# Fitting a minibinder to a DUF2442 domain-containing protein

A tryptophan on a short helix, flanked by leucine and charged side chains, marks the binding site on this DUF2442 domain-containing protein from Gammaproteobacteria. A 71-residue minibinder faces it with three strands. All structures and binding effects here are computed, and none has been tested experimentally.

Target sequence: MNTPIDLKLDGKTVARITACSYETPWATGKVEFEDQSLFKKLIAVTSMSSFDLEMDELGLEDDEEERIWNSKLGELGISWDDLKLDHDGRWAISPADSDSQPIFSPRFYESGFMDWRQ

Starting binder: NPSDFRIRLRLRAKEEDGGRLFVRIVATAYDSSGDEVYAEVKQFTLPNKDAIPDLARRVARETRERAEAAQ

This is the structural model for those sequences.
Amino acid sequence: MNTPIDLKLDGKTVARITACSYETPWATGKVEFEDQSLFKKLIAVTSMSSFDLEMDELGLEDDEEERIWNSKLGELGISWDDLKLDHDGRWAISPADSDSQPIFSPRFYESGFMDWRQ
Amino acid sequence: NPSDFRIRLRLRAKEEDGGRLFVRIVATAYDSSGDEVYAEVKQFTLPNKDAIPDLARRVARETRERAEAAQ
């Protein structure tokens, strides 16, 4: 079944997902946003999370780590408020004419794909 | 015993208007060989900093559970 799935943020449809594949506990799909500004912001938020994980491996002193972390936010053009887009409980998917299902850890890529956990 | 994961939490916080605390946690699990087997970034809103110890314990427990499920 290849019917597009609605992607919802705070109960509002923000994108459509197609070409879904599932490999427990992850799902992947092609995502199409009407609001490209929102999509670009979500990609940046995803990039910040990846950067957080990479930086954790470096073992930097606290002052240097904080400076580099804040510099990365500026580089990506996002703020602390933008990081709230990745807050638990805000994201769901809904097949057409069906109830919404919550999803977790959505990640957005410049390739036009996303992945998430169910 | 692979259930003996080492859990590392790195927390960052920002005070918000109204005295609440927005907390971002990088949670990582390592196996007995020192290899990372699970990692995620999680975010929470807390009423104040006194809630941080309980949050950290909860996140560590959940991270261990997810690492165990991933094996």

Each step modifies the running best and is compared with it. Mutated residues are the binder's, and the partners they touch are the target's.

## Strand 1 and its charged partners

Step 1 puts lysine in place of Arg10, threonine in place of Ala13 and lysine in place of Thr28. Arg10 forms salt bridges with Asp56 and Glu65, while Ala13 grazes Trp80 and Thr28 grazes Asp56. Predicted binding is improved, and the mutations are carried forward. Lys10 keeps the Glu65 bridge, while Lys28 pairs with Asp56 and hydrogen-bonds to the Leu53 backbone, plausibly anchoring strand 2.

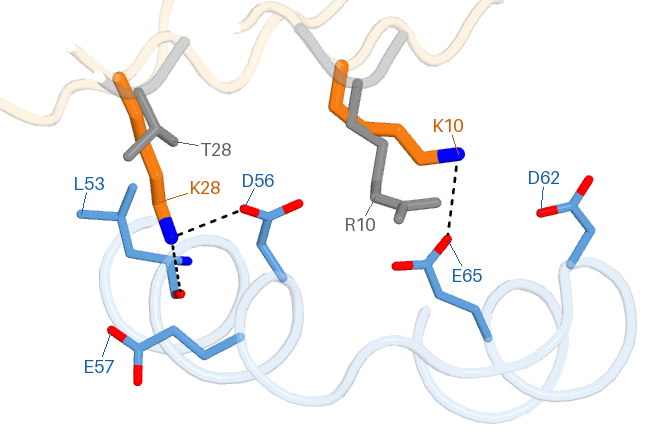
Lysines in place of Arg10 and Thr28 near Leu53, Asp56 and Glu65, with old side chains gray, new ones orange and target residues blue. In every panel, a dashed line is a polar contact in that particular model; the text goes by what most predictions agree on, which may be fewer bonds.

Step 2 tries isoleucine in place of Thr13, which brushes Trp80, and aspartate in place of Glu16, which pairs with Lys84 near Asp81. The combination is predicted to be neutral and is not kept. Neither new residue makes lasting contact, so lost attraction and relieved repulsion may cancel.

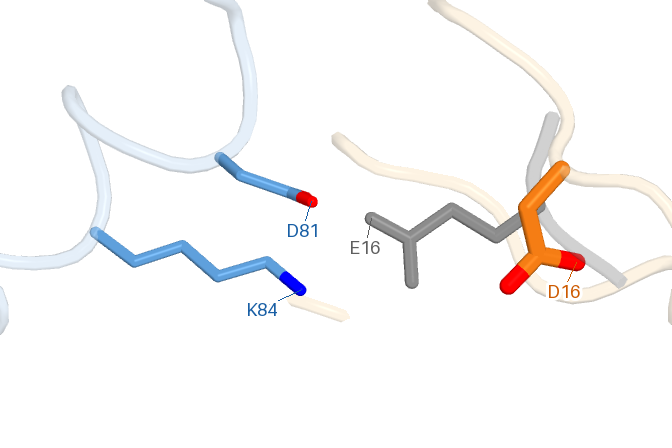
Aspartate in place of Glu16, near target Asp81 and Lys84.

## Strands 2 and 3 against the target helices

Step 3 introduces isoleucine in place of both Ala39 and Val41, and glutamate in place of Gln43. Ala39 grazes Leu53, Val41 rests against Ser49 and Leu53, and Gln43 meets Asp86. This much poorer predicted binder is discarded. Ile39 reaches Leu53 but Ile41 loses it, and Glu43 probably suffers repulsion from Asp86.

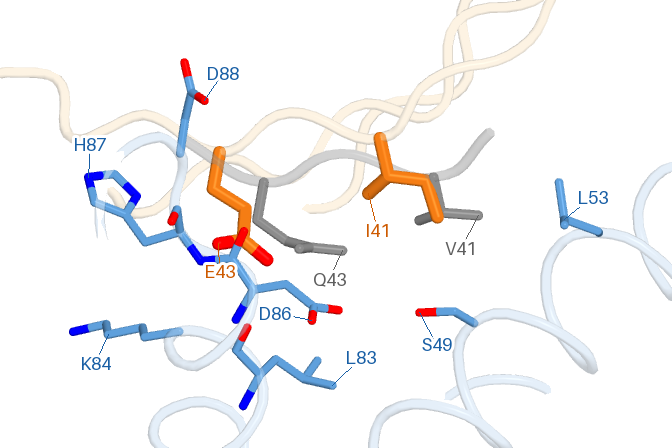
Glutamate in place of Gln43 and isoleucine in place of Val41, near target Leu53 and Asp86.

Step 4 has proline in place of Arg24, histidine in place of Lys28, phenylalanine in place of Lys42 and valine in place of Gln43. Arg24 engages Ser49, Asp52 and Leu83; Lys28 holds Leu53 and Asp56; Lys42 skims Asp88; Gln43 meets Asp86. The predicted effect is strongly negative, and the running best stands. Pro24 touches Trp69 and His28 hydrogen-bonds to Asp56 and Glu57, perhaps poor compensation for the salt bridges lost at those positions.

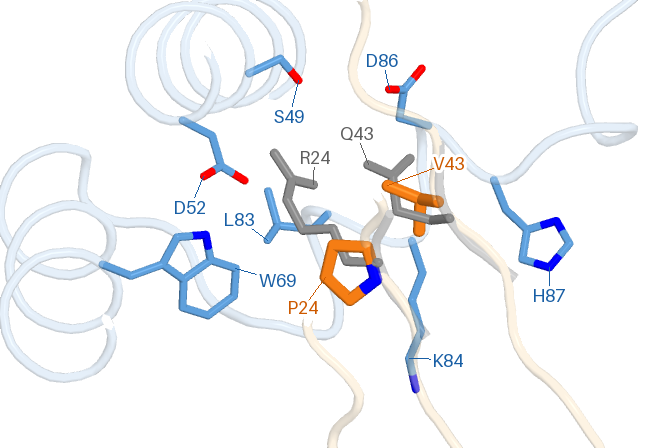
Valine in place of Gln43 and proline in place of Arg24, near target Asp52, Trp69 and Asp86.

Step 5 sets valine in place of Lys14, glutamine in place of both Tyr38 and Val41, and arginine in place of Lys42. Lys14 lies against Trp80 and Val41 against Ser49 and Leu53; Tyr38 grazes Arg117 and Lys42 grazes Asp88. Predicted binding is sharply reduced, and nothing is kept. No reliable complex emerges, so lost nonpolar packing is only a possible cause.

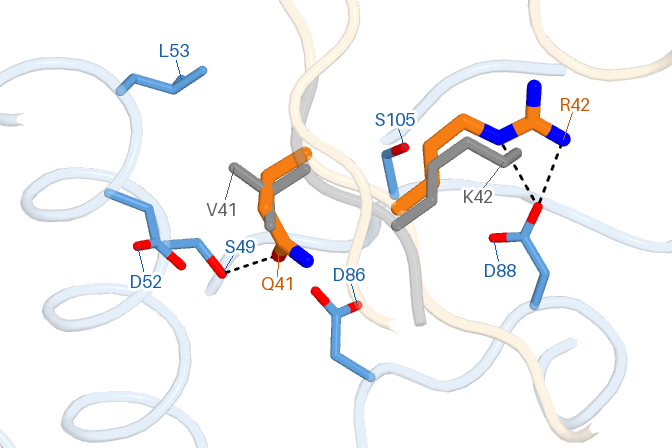
Glutamine in place of Val41 and arginine in place of Lys42, near target Leu53 and Asp88.

Step 6 uses valine in place of Arg24, the partner of Ser49, Asp52 and Leu83, and alanine in place of Val26, which touches Asp52 and Asp56. Predicted binding is essentially unchanged, so the running best stays. Val24 meets Trp80, Ala26 makes only glancing contact, and binder Lys10 gains a bridge to Glu62. The gains may offset the arginine's lost polar bonds.

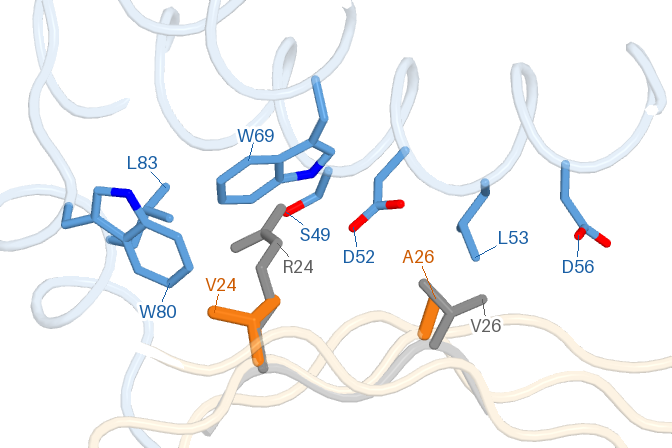
Valine in place of Arg24 and alanine in place of Val26, near target Asp52 and Trp80.

Step 7 brings tyrosine in place of Arg8, glutamate in place of Arg24 and serine in place of Phe44. The arginines pair with Asp56 and Asp52 respectively, and Phe44 brushes His87 and Asp88. The set is predicted to be deleterious and is dropped. Tyr8 and the Ser44 backbone make hydrogen bonds, but the salt bridges vanish and Glu24 likely repels Asp52.

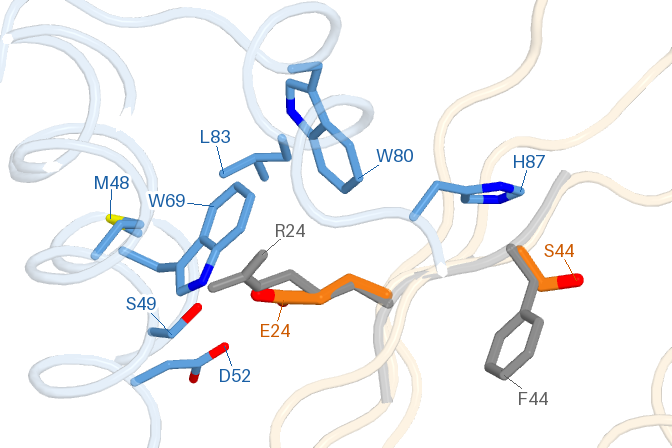
Glutamate in place of Arg24 and serine in place of Phe44, near target Asp52 and His87.

Step 8 combines valine in place of Arg24 with proline in place of Val26, replacing residues that both contact Asp52. This better predicted binder becomes the running best. Val24 meets Trp80, and Pro26 sits against Asp52. Only position 26 differs from step 6, so proline earns the advantage over alanine, perhaps through closer packing or a stiffer backbone.

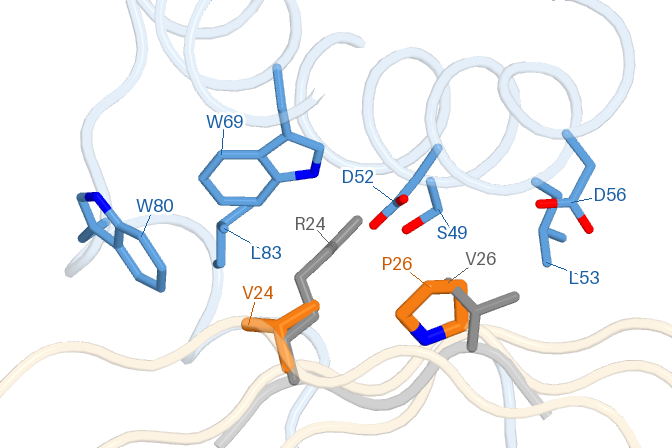
Valine in place of Arg24 and proline in place of Val26, near target Asp52 and Trp80.

## Around the target's Trp69 and Trp80

Step 9 puts leucine in place of Arg12 and glutamate in place of Lys14. Arg12 bridges Asp52 and Glu65 while lying against Trp69 and Trp80; Lys14 also touches Trp80. Predicted binding is greatly reduced, and the pair is rejected. The binder cannot be placed reliably, plausibly because this acidic surface needs a positively charged partner.

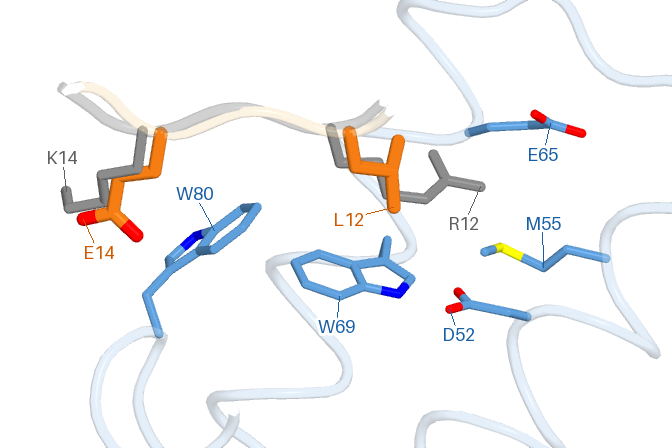
Leucine in place of Arg12 and glutamate in place of Lys14, near target Asp52, Glu65 and Trp80.

Step 10 tries histidine in place of Lys10, asparagine in place of Arg12 and serine in place of Val41. Both basic residues pair with Glu65, and Val41 covers Ser49 and Leu53. The predicted effect is strongly negative, so none is retained. There is no dependable pose to inspect, but shorter, largely uncharged side chains would struggle to replace those bridges.

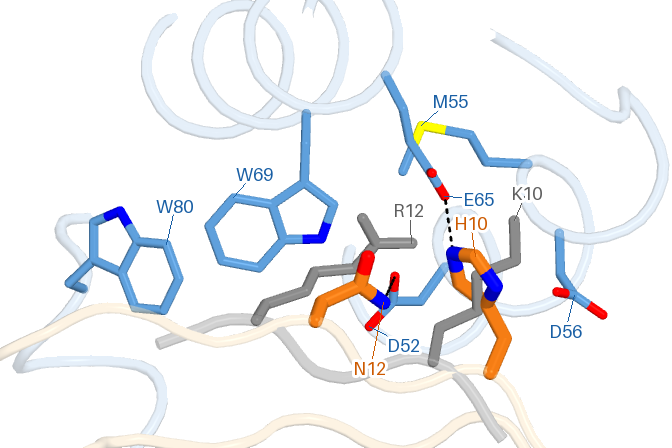
Asparagine in place of Arg12 and histidine in place of Lys10, near target Asp52 and Glu65.

Step 11 changes the same Glu65 partners, with methionine in place of Lys10 and lysine in place of Arg12. The variant is a far poorer predicted binder and is set aside. Lys12 keeps the salt bridges and Trp69 but loses Trp80, while Met10 trades its bridge for contact with Asp56. Arginine's flat guanidinium group may suit the tryptophans better, although either mutation could be responsible.

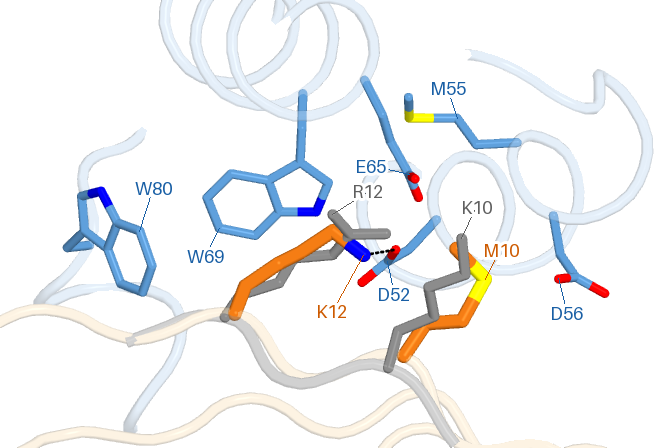
Lysine in place of Arg12 and methionine in place of Lys10, near target Glu65, Trp69 and Trp80.

Step 12 introduces asparagine in place of Lys14, phenylalanine in place of both Val24 and Tyr30, and valine in place of Pro26. Lys14 and Val24 touch Trp80, Pro26 meets Asp52, and Tyr30 skims Asp56. The set is predicted to be highly deleterious and is discarded. No trustworthy complex results, leaving crowding by Phe24 as a conjecture.

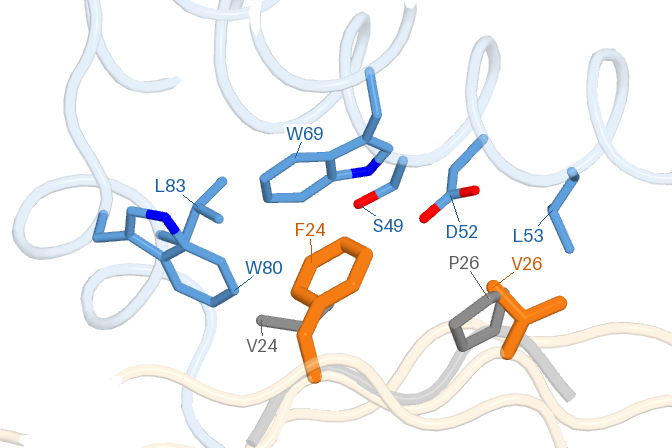
Phenylalanine in place of Val24 and valine in place of Pro26, near target Asp52 and Trp80.

Step 13 has methionine in place of Glu16, tyrosine in place of Phe22 and isoleucine in place of Val41. Glu16 pairs with Lys84; Phe22 nestles against Trp80, Leu83 and Lys84; Val41 covers Ser49 and Leu53. Predicted binding is much reduced, and the running best stands. The binder's placement is uncertain, though an added hydroxyl or methyl group might disturb close packing.

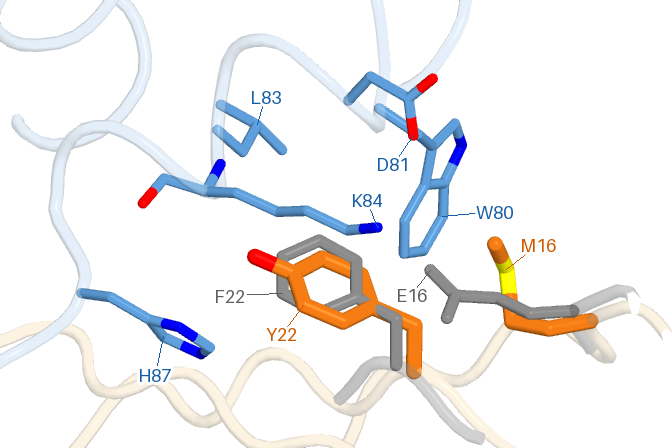
Tyrosine in place of Phe22 and methionine in place of Glu16, near target Trp80 and Lys84.

## Strand 3, its neighbors and the target loops

Step 14 sets tyrosine in place of Phe5, valine in place of Ile25, glutamate in place of Ala39 and proline in place of Gln43. Phe5 and Ile25 lack stable target contacts; Ala39 touches Leu53 and Gln43 touches Asp86. The predicted effect is positive, and all are carried forward. Glu39 retains Leu53, Pro43 spans Asp86 and His87, and binder Lys10 regains its Asp56 bridge, though Val24 leaves Trp80. The sheet may seat better, but no single mutation can be credited.

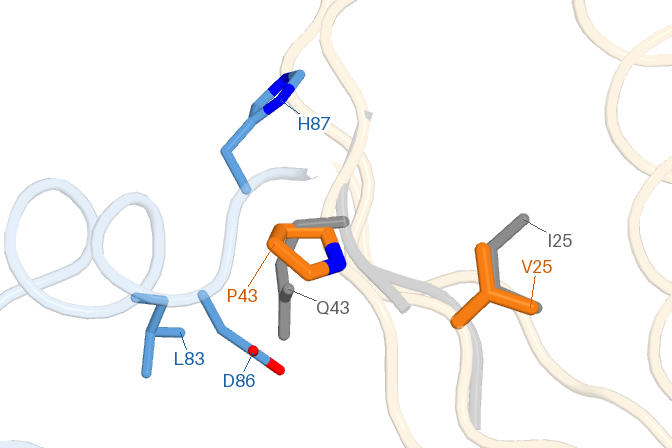
Proline in place of Gln43 and valine in place of Ile25, with target Asp86 and His87.

Step 15 uses tyrosine in place of Phe22, glutamate in place of both Val41 and Lys42, and valine in place of Pro43. Phe22 and Val41 cover the Trp80 and Leu53 patches, Lys42 bridges Asp86 and Asp88, and Pro43 meets Asp86 and His87. This much poorer predicted binder is dropped. It has no convincing pose; the new negative charges may repel the target's aspartates.

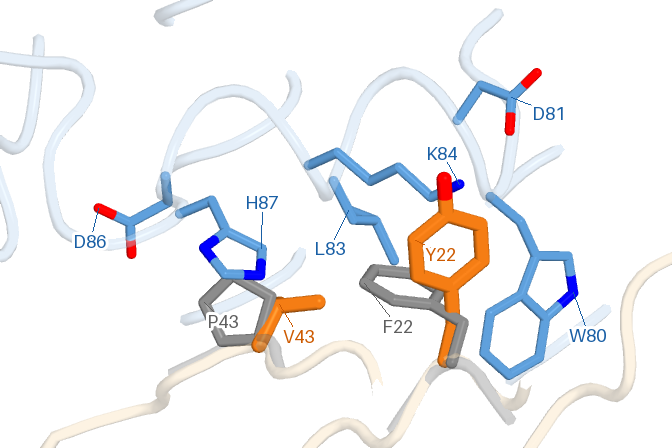
Tyrosine in place of Phe22 and valine in place of Pro43, overlaid on the earlier pose near target Trp80 and Asp86.

Step 16 brings asparagine in place of Thr13, leucine in place of Glu39 and arginine in place of Glu40. Thr13 grazes Trp80, Glu39 touches Leu53, and Glu40 bonds with Ser105 and Arg117. Predicted binding is severely reduced, and nothing is kept. The new contacts cannot be established, but Arg40 could turn attraction to Arg117 into repulsion.

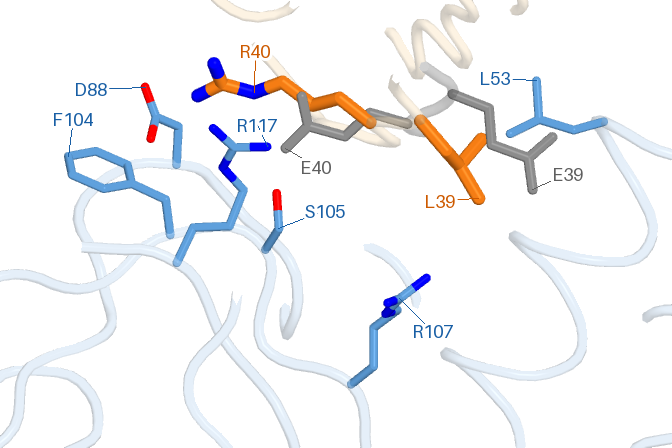
Arginine in place of Glu40 and leucine in place of Glu39, near target Leu53, Ser105 and Arg117.

Step 17 tries alanine in place of Pro26, which rests on Asp52, and lysine in place of Arg66, which lies against the like-charged Arg117. The pair is predicted to be strongly deleterious and is rejected. Both new side chains make only faint contact, and binder Arg12 and Val24 lose Trp80 and Leu83 respectively. Proline may help position the sheet, consistent with steps 6 and 8, though Lys66 could contribute to the loss.

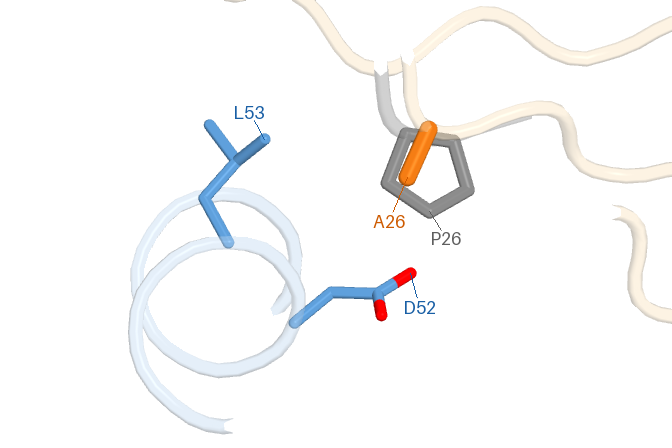
Alanine in place of Pro26, near target Asp52 and Leu53.

## The interface as a whole

The best design comes from step 14 and includes the mutations of steps 1 and 8. It is a far better predicted binder than the start, with a confidently modeled interface.

Final binder: NPSDYRIRLKLRTKEEDGGRLFVVVPAKAYDSSGDEVYEEVKPFTLPNKDAIPDLARRVARETRERAEAAQ

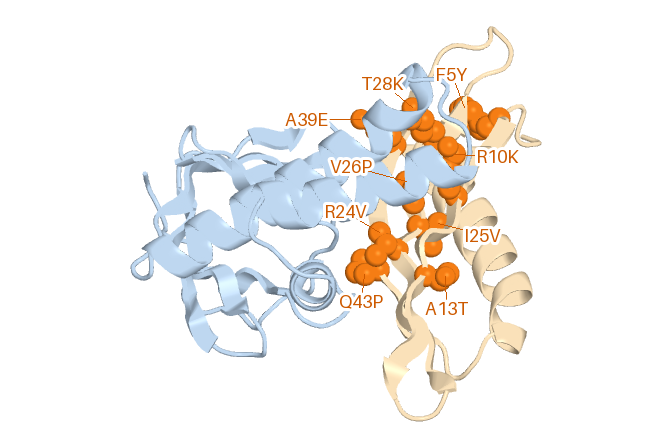
The final complex, with the target pale blue, the binder pale orange and side chains that differ from the start as orange spheres.

The predictions favor basic side chains at binder positions 8, 10, 12 and 28, facing the target's Asp52, Asp56 and Glu65, with arginine at 12 also covering Trp69 and Trp80. They favor Lys14 and Phe22 against Trp80, and compact packing from Val24, Pro26, Val41 and Pro43. On strand 3, binder Glu40 complements Arg117, while Lys42 complements Asp86 and Asp88.

Because the mutations come in groups, the warnings are inferences. The predictions argue against acids at binder positions 24 and 41 to 43, reversed charge at 14 or 40, tyrosine at 22, alanine at 26, and replacement of Arg12 or Val41, even by close chemical relatives.